Client: One arginine stands out on my target, FaeA-like protein: it sits on a helix, against the long third heavy-chain loop of my antibody Fv.

The target sequence is: MGEDSKPGPTPRVSDDEIIDLFRDTDDPVLSTAEVAEQVPLKRRATYNRLRSLADEGRLESKQIGGRNTVWWLAESEKLQPQSFVE

The starting design is: VH: QVQLVQSGAEVKKPGASVKVSCKASGYTYTSNLIHWVRQAPGQGLEWMGTINRKNGKANYAQKFQGRVSMTRDTSTSTVYMELSSLRYEDTAVYYCARTVRDSLSGSDYSDDIVRLYWGQGTLVTVSS VL: QSVLTQPASVSGSPGQSITISCTGTSSNIGGYDFVSWYQQHPGKAPKLMIYEVSKRPSGVSSRFSGSKSGNTASLTISGLQAEDEADYYCFSYVFRGRLVFGGGTKLTVL

The two are predicted to dock like this:
Amino acid sequence: MGEDSKPGPTPRVSDDEIIDLFRDTDDPVLSTAEVAEQVPLKRRATYNRLRSLADEGRLESKQIGGRNTVWWLAESEKLQPQSFVE
Amino acid sequence: QVQLVQSGAEVKKPGASVKVSCKASGYTYTSNLIHWVRQAPGQGLEWMGTINRKNGKANYAQKFQGRVSMTRDTSTSTVYMELSSLRYEDTAVYYCARTVRDSLSGSDYSDDIVRLYWGQGTLVTVSS
Amino acid sequence: QSVLTQPASVSGSPGQSITISCTGTSSNIGGYDFVSWYQQHPGKAPKLMIYEVSKRPSGVSSRFSGSKSGNTASLTISGLQAEDEADYYCFSYVFRGRLVFGGGTKLTVL
Repeated sequence: MGEDSKPGPTPRVSDDEIIDLFRDTDDPVLSTAEVAEQVPLKRRATYNRLRSLADEGRLESKQIGGRNTVWWLAESEKLQPQSFVE
Repeated sequence: QVQLVQSGAEVKKPGASVKVSCKASGYTYTSNLIHWVRQAPGQGLEWMGTINRKNGKANYAQKFQGRVSMTRDTSTSTVYMELSSLRYEDTAVYYCARTVRDSLSGSDYSDDIVRLYWGQGTLVTVSS
Repeated sequence: QSVLTQPASVSGSPGQSITISCTGTSSNIGGYDFVSWYQQHPGKAPKLMIYEVSKRPSGVSSRFSGSKSGNTASLTISGLQAEDEADYYCFSYVFRGRLVFGGGTKLTVL
């Protein structure tokens, strides 16, 4: 663990923690508002984090109604490696 | 207007269980989280857990793990908190509270205001 | 057993200013801007006085102000009045919808 050596401010919630919200949900998608309920970020900051994750290919998105977005796991995040040698 | 209306006061014996209800009226679409908080006489506020009323999943404070259960009934917009194996020190007022995220436009591009709205409280007295 | 630490009591005279502290960690106060302060008179429900560290809801007197430095949030009440005598609680809203509360501070106006 222990990955907080990047220059500048340490994020208050990690990318992996956010991705885990999507792994833990039974819903097919989560809206920005639904994610914001569970993170220590306001709605705009939550949107920016989710957009960054989508730009990195970890989430996919669809804009609904021009001002709201729903998000879901990218296919690569749904698959688990079969096995590693540890 | 959103109101949280709780069930009435209860008197229970040690070892019993109590189930307190919290019904939302005047629906808003701003948050799914309902918290349960209690206050014993002369003491401070104590968080017991939070339930997401949309999916029914709950997070409990460690102190109450194994004794508390939070559930919801989507058809009546009601959540429940059940506390089992009651002790004298469980005598308290039990509050439900709702996180509300108010947004000027409902837009992902606007910030929200985050605060709690509270039910009226339910006194639970544990006595023999 | 409170996660956030407040002094048990503070006192002041009418017209004075007082400050109530609320100390936590980077996981609840230091890293987040969701600190709130509630006022509670005996037998009444808590009333929101400050949210998001320093913001006042409509209808709350400008005598109430909030701030944060490091892991400590502060509520300052200026121009103390008799009706300010109450219990004051801080709390913060943290990851996955959890709440953490201070133990409360009894303010006495002498």

Consultant: All structures and binding effects here are computed, not measured. That arginine is Arg43. Antibody residues carry HC for heavy chain or LC for light chain, numbered sequentially along each; unlabelled residues are the target's. Each variant is compared with the parent sequence, the best design so far.

Client: What about glutamate in place of LC Asp33 and lysine in place of LC Arg96?

Consultant: Predicted affinity holds about level. The lysine keeps the arginine's salt bridge to Asp24, packing on Leu21 and backbone bond to Gln38, so either positive side chain seems to serve. The glutamate loses the salt bridge to Arg12, with no evident net cost.

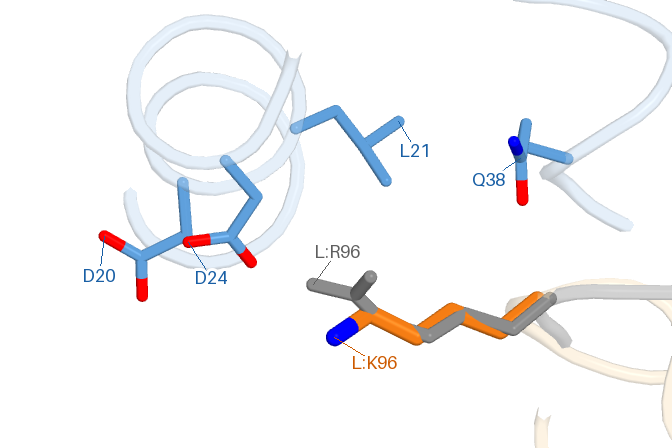
Lysine in place of LC Arg96 near Leu21, Asp24 and Gln38, with the old side chain gray, the new orange and target residues blue. In every panel, a dashed line is a polar contact in that particular model; the description keeps to bonds found in a majority of the models.

Client: And leucine in place of HC Ser107, isoleucine in place of HC Asp108 and leucine in place of LC Arg96?

Consultant: This is predicted to destabilize the complex, and no reliable pose emerges. In the parent sequence, HC Ser107 lies against Arg67, while HC Asp108 hydrogen-bonds to Thr32 and Thr69 and pairs with Arg43. Hydrocarbon side chains cannot supply those bonds or the LC Arg96 salt bridge, a plausible cause.

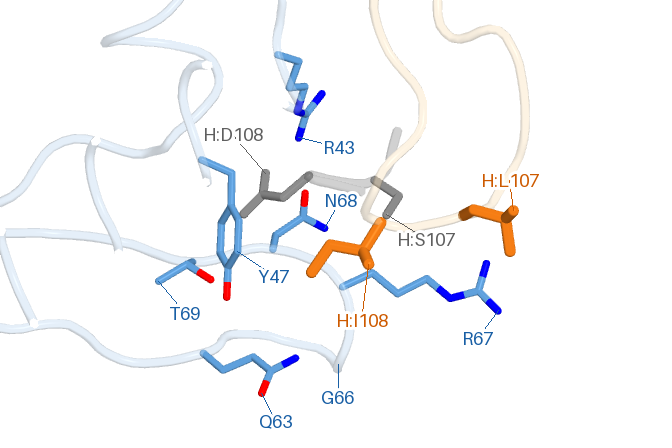
Isoleucine in place of HC Asp108 and leucine in place of HC Ser107, overlaid on the parent pose near Arg43, Arg67 and Thr69.

Client: Threonine in place of HC Ser31, leucine in place of HC Ser110 and phenylalanine in place of LC Tyr32?

Consultant: Computed binding hardly moves. The phenylalanine rests on Arg12 and Pro40 as the tyrosine does, suggesting that the hydroxyl is dispensable. The threonine trades a hydrogen bond to Glu37 for packing, and HC position 110 still only grazes Arg43 and Arg44.

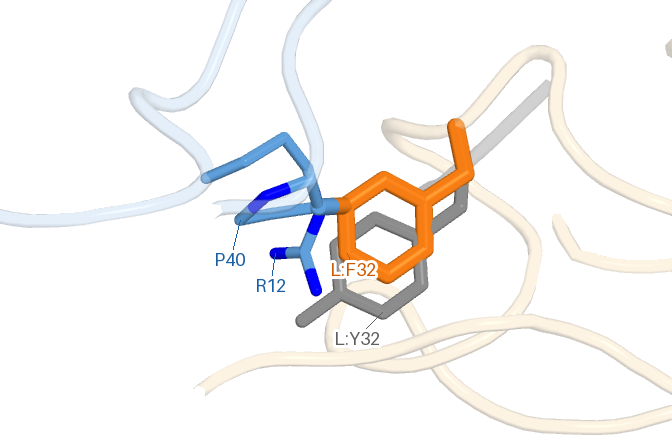
Phenylalanine in place of LC Tyr32, beside Arg12 and Pro40.

Client: Aspartate in place of HC Tyr109, alanine in place of LC Phe95 and lysine in place of LC Arg96?

Consultant: Predicted affinity falls sharply, and the pose is uncertain. Two rings disappear: HC Tyr109 lies against Tyr47 and Arg67, and LC Phe95 covers Val13, Glu17, Leu21 and Val39. Since the lysine is tolerated in the earlier variant, suspicion rests on the other substitutions.

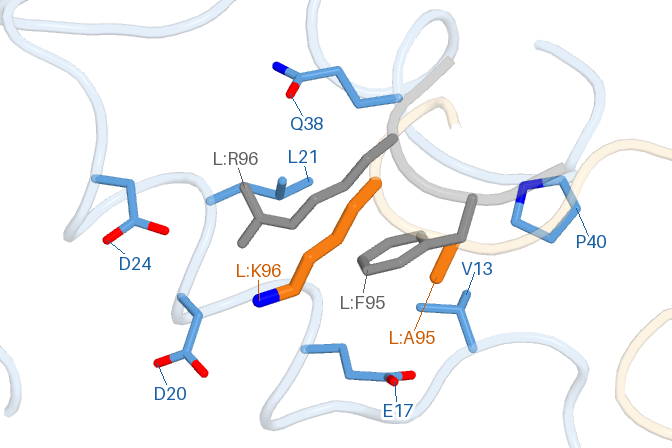
Alanine in place of LC Phe95 and lysine in place of LC Arg96, near Val13, Leu21 and Asp24.

Client: Glutamate in place of HC Asp108, glycine in place of HC Tyr109, leucine in place of HC Val114 and leucine in place of LC Tyr93?

Consultant: The complex is predicted to be about as stable. The glutamate still bonds to Thr32 and Thr69 but loses the Arg43 salt bridge. Both tyrosines' contacts vanish, including LC Tyr93's hydrogen bond to the Glu37 backbone, and HC position 114 makes no steady contact. Gains and losses may cancel.

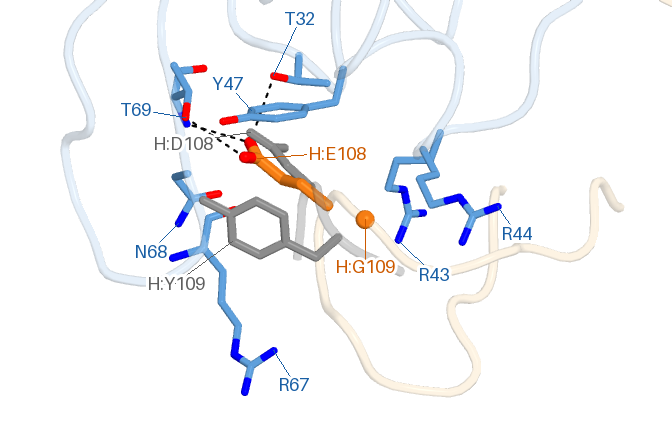
Glutamate in place of HC Asp108 and glycine in place of HC Tyr109, near Thr32, Tyr47 and Thr69.

Client: Aspartate in place of HC Leu33, tryptophan in place of HC Asp111 and aspartate in place of LC Phe95?

Consultant: Computed binding goes down steeply, with no dependable pose. HC Leu33 packs on Glu37 and LC Phe95 reaches Glu17, so both aspartates would face like charges. The tryptophan removes an acid beside Lys42. Any of these could contribute.

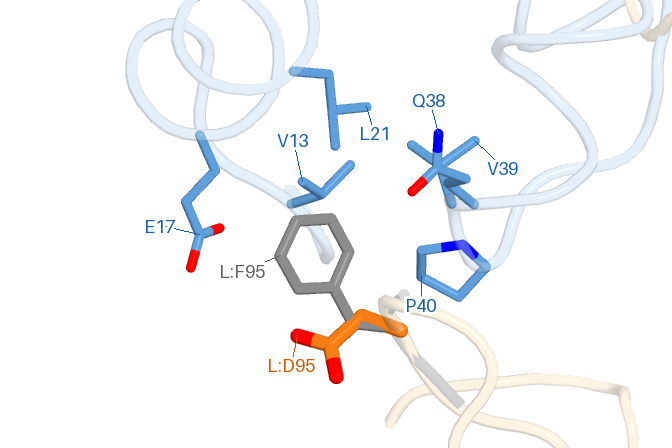
Aspartate in place of LC Phe95, overlaid on the parent pose near Val13, Glu17 and Leu21.

Client: Aspartate in place of LC Gly31, valine in place of LC Phe34 and leucine in place of LC Gly97?

Consultant: These are predicted to destabilize the complex greatly, leaving its arrangement unclear. Valine probably cannot span Pro40, Leu41 and Lys42 as LC Phe34 does. The glycines, one bonded to Arg12 through its backbone and one near Gln38, may also lack room for side chains.

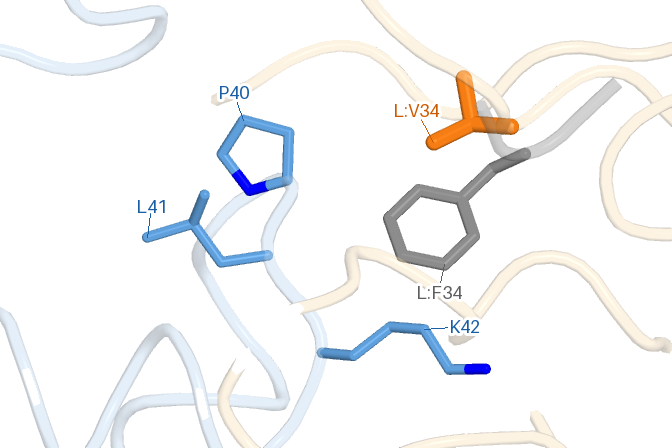
Valine in place of LC Phe34, overlaid on the parent pose beside Pro40, Leu41 and Lys42.

Client: Leucine in place of HC Tyr109, alone?

Consultant: Predicted affinity is essentially unchanged. Packing on Tyr47 and Arg67 and a hydrogen bond to Gln63 give way to a backbone bond with Arg44. This ring appears replaceable despite its contacts.

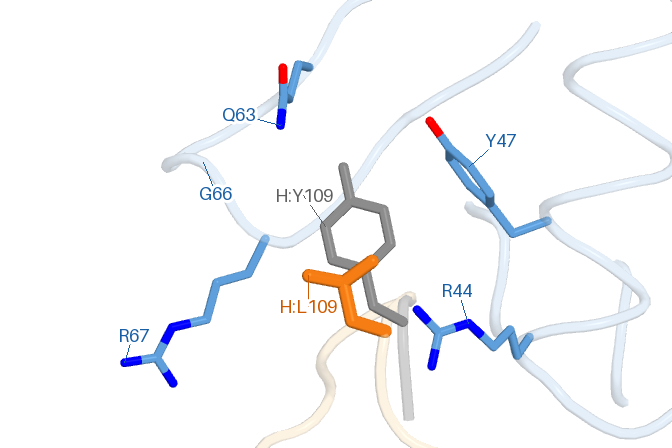
Leucine in place of HC Tyr109, near Arg44, Tyr47, Gln63 and Arg67.

Client: And leucine in place of LC Tyr93, alone?

Consultant: Computed binding goes up, and this variant becomes the parent sequence. The bond to the Glu37 backbone is lost and the leucine merely brushes Pro40, so contacts don't explain the gain. Its companions in the earlier, neutral variant may mask the benefit.

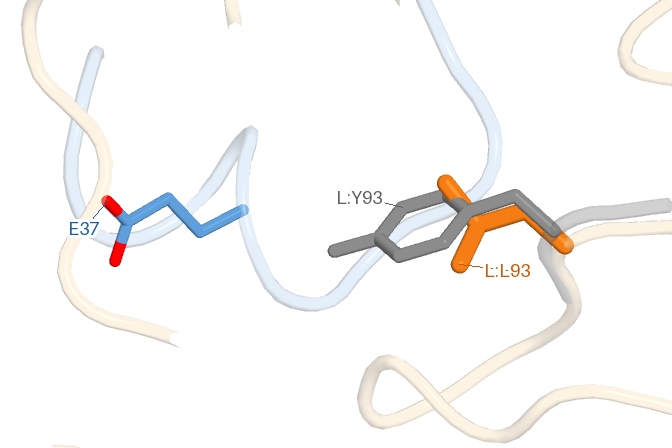
Leucine in place of LC Tyr93, near Glu37.

Client: Aspartate in place of both HC Leu104 and HC Gly106, leucine in place of HC Tyr109 and glutamate in place of HC Asp112?

Consultant: Together they are predicted to stabilize the complex, and all carry forward. The longer HC Glu112 gains a salt bridge to Arg43 as HC Asp108 loses its own. HC Asp106 adds a backbone bond to Asn68, HC Leu109 packs on Arg44 and Tyr47, and HC Asp104 has no steady partner. Extra negative charge plausibly suits this arginine-rich surface, though no substitution can take sole credit.

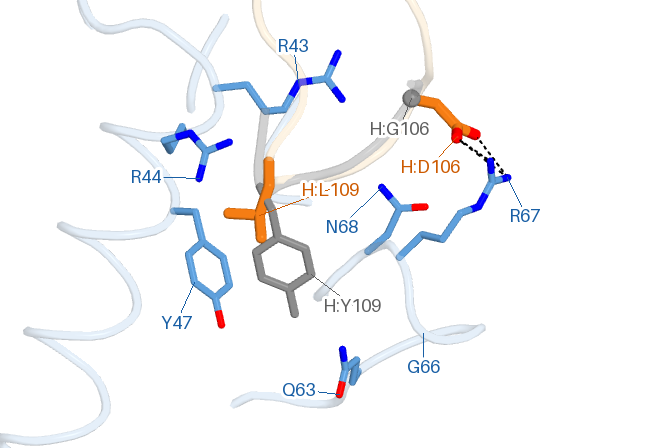
Leucine in place of HC Tyr109 and aspartate in place of HC Gly106, near Arg43, Arg44, Tyr47 and Asn68.

Client: Phenylalanine in place of HC Ser31 and aspartate in place of HC Ile113?

Consultant: Predicted affinity rises, so both join the parent sequence. HC position 31 only skims Glu37 before and after, and HC position 113 has no lasting contact. The effect may be indirect: HC Glu112 now packs on Lys42, LC Tyr32 on Val13 and LC Leu93 on Pro40, although hydrogen bonds to Asn68 are lost.

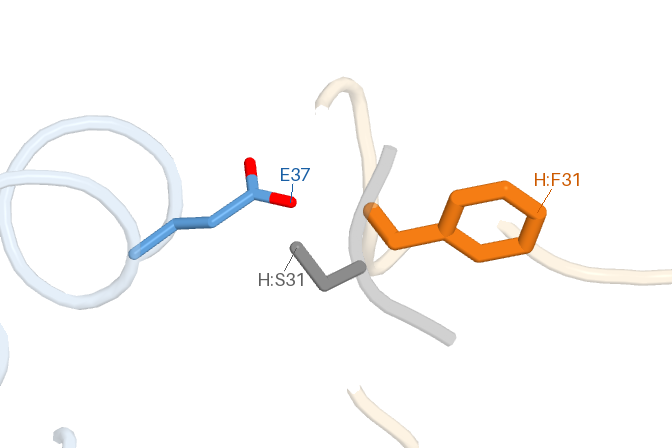
Phenylalanine in place of HC Ser31, beside Glu37.

Client: Valine in place of HC Ser110, leucine in place of HC Val114 and asparagine in place of LC Val94?

Consultant: Computed binding drops a long way. All three positions are marginal to the parent interface, and the leucine even gains packing on Lys42. But HC Arg101 loses its packing on Ala36 and its bond to the Leu41 backbone, and HC Asp106 its backbone bond to Arg43. The substitutions may disturb how the loops sit.

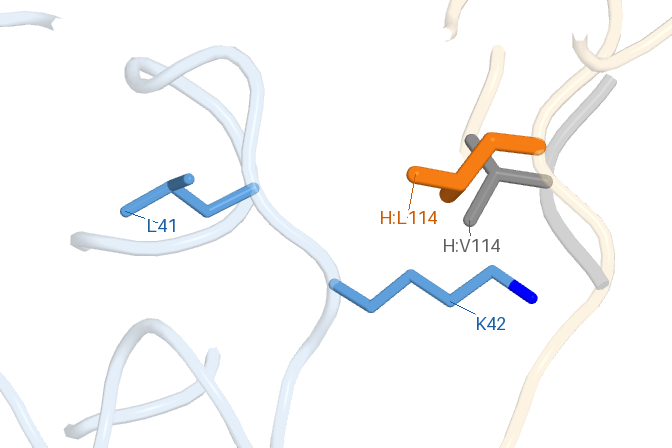
Leucine in place of HC Val114, near Leu41 and Lys42.

Client: Glycine in place of LC Phe95, alone?

Consultant: That is predicted to destabilize the complex severely. Packing on Val13, Glu17, Leu21 and Val39 disappears, leaving a faint touch on Gln38. HC Arg101 also lets go of Ala36, and HC Lys57 of Asp24. The ring seems to anchor the wider interface by covering this largely hydrophobic patch, which fits the alanine and aspartate variants too.

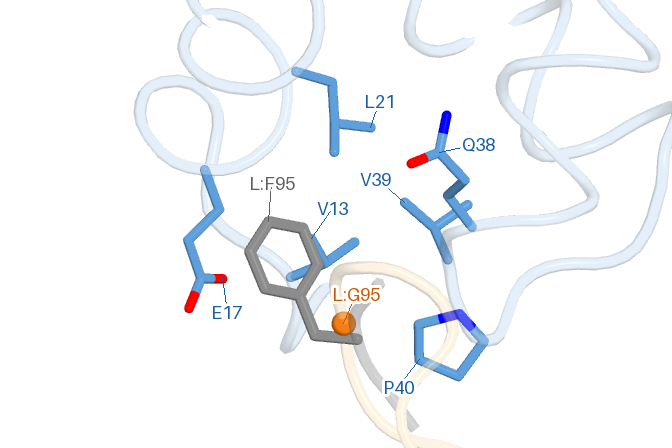
Glycine in place of LC Phe95, near Val13, Glu17, Leu21 and Val39.

Client: Asparagine in place of HC Thr30?

Consultant: There is no appreciable change in computed binding. A glancing contact with Arg43 goes, and HC Asp106 swaps a salt bridge to Arg67 for a backbone bond to Asn68. The position looks peripheral.

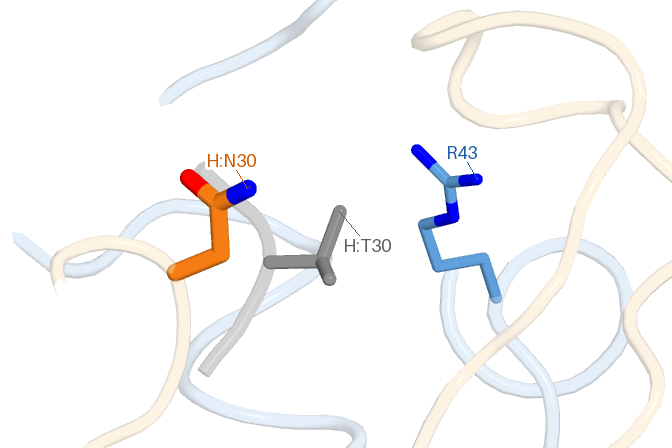
Asparagine in place of HC Thr30, near Arg43.

Client: Glutamate in place of HC Asp108, aspartate in place of HC Glu112 and proline in place of LC Gly97?

Consultant: Predicted affinity falls heavily. The glutamate keeps the bonds to Thr32 and Thr69 but loses backbone pairing with Arg44 and Arg67. The shorter aspartate stops packing on Lys42, and the proline presses on Gln38. Both acids occur in earlier designs without such a drop, so the proline is suspect, though the altered loop context could also matter.

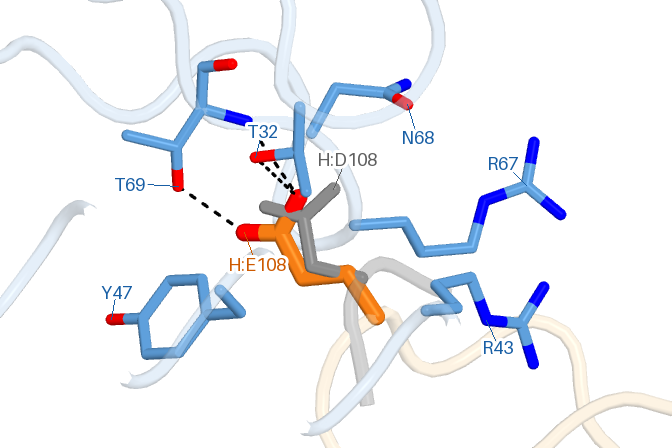
Glutamate in place of HC Asp108, near Thr32, Arg67 and Thr69.

Client: Threonine in place of HC Asp102, alanine in place of HC Ser103 and asparagine in place of HC Ser107?

Consultant: This variant is predicted to stabilize the complex and becomes the parent sequence. The alanine gains packing on Arg43, HC position 107 trades its bond to Arg43 for one to the Gly66 backbone, and HC position 102 remains without steady contact. HC Asp106 takes over the Thr32 hydrogen bond from HC Asp108, suggesting that the loop resettles into a better fit.

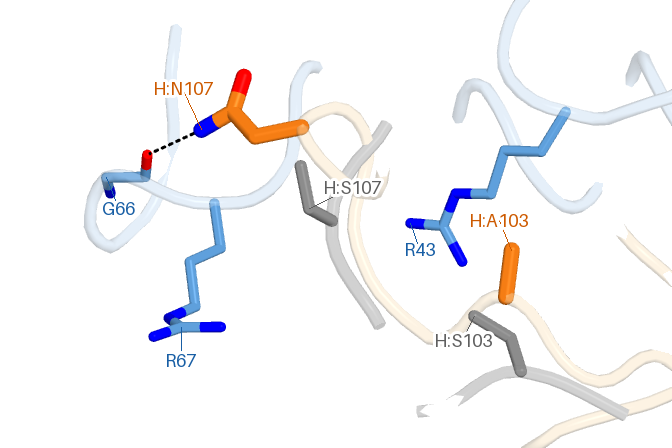
Asparagine in place of HC Ser107 and alanine in place of HC Ser103 near Arg43, Gly66 and Arg67, with the old binder overlaid on the new pose.

Client: Serine in place of HC Asn32, isoleucine in place of LC Ser26 and arginine in place of LC Phe95?

Consultant: Computed binding goes down markedly, and the pose shifts. The arginine forms a salt bridge with Glu17 but gives up the ring's packing and the backbone bond to Val39, probably a poor exchange. The serine bonds to Glu37 but loses Glu34, and LC position 26 stays clear of the target.

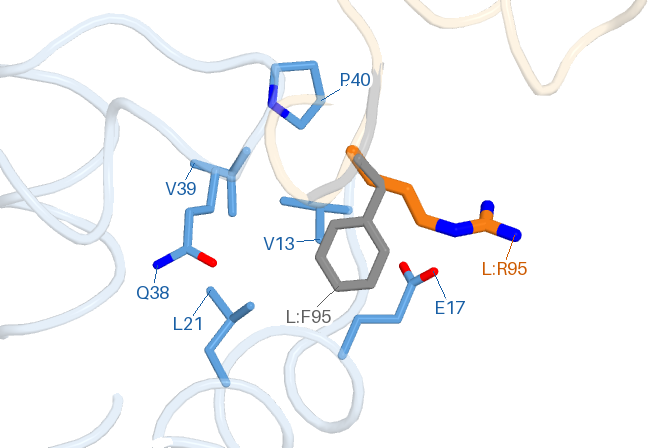
Arginine in place of LC Phe95, near Val13, Glu17, Leu21 and Val39.

Client: Which design comes out best overall?

Consultant: The current parent sequence, with a confidently modelled interface and predicted affinity far above the start. It carries LC Leu93 and HC Phe31, Thr102, Ala103, Asp104, Asp106, Asn107, Leu109, Glu112 and Asp113.

Its sequence is: VH: QVQLVQSGAEVKKPGASVKVSCKASGYTYTFNLIHWVRQAPGQGLEWMGTINRKNGKANYAQKFQGRVSMTRDTSTSTVYMELSSLRYEDTAVYYCARTVRTADSDNDLSDEDVRLYWGQGTLVTVSS VL: QSVLTQPASVSGSPGQSITISCTGTSSNIGGYDFVSWYQQHPGKAPKLMIYEVSKRPSGVSSRFSGSKSGNTASLTISGLQAEDEADYYCFSLVFRGRLVFGGGTKLTVL

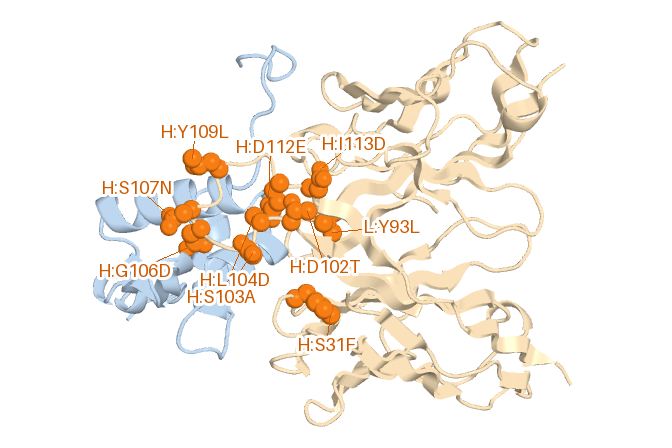
The whole final complex, with the target pale blue, the binder pale orange and side chains that differ from the start as orange spheres.

Client: So what does this target want from a binder?

Consultant: The predictions favor a large hydrophobic ring at LC position 95, over Val13, Leu21 and Val39, with a positive side chain at LC position 96 facing Asp24. They favor keeping the aromatic LC Tyr32 and LC Phe34 around Pro40, and leucine over tyrosine at LC position 93.

On the heavy chain, they favor an acidic third loop against Lys42 and Arg43, with a carboxylate reaching Thr32 and Thr69, supplied in the end by HC Asp106. HC Arg101 holds the backbone of Ala36 and Leu41, while HC Lys54 and HC Lys57 pair with Glu34 and Asp26.

The clearest thing to avoid is a small or charged residue at LC position 95. On weaker evidence from combined substitutions, the predictions also argue against shrinking LC Phe34, replacing LC Gly97, or making the loop's buried acid hydrophobic.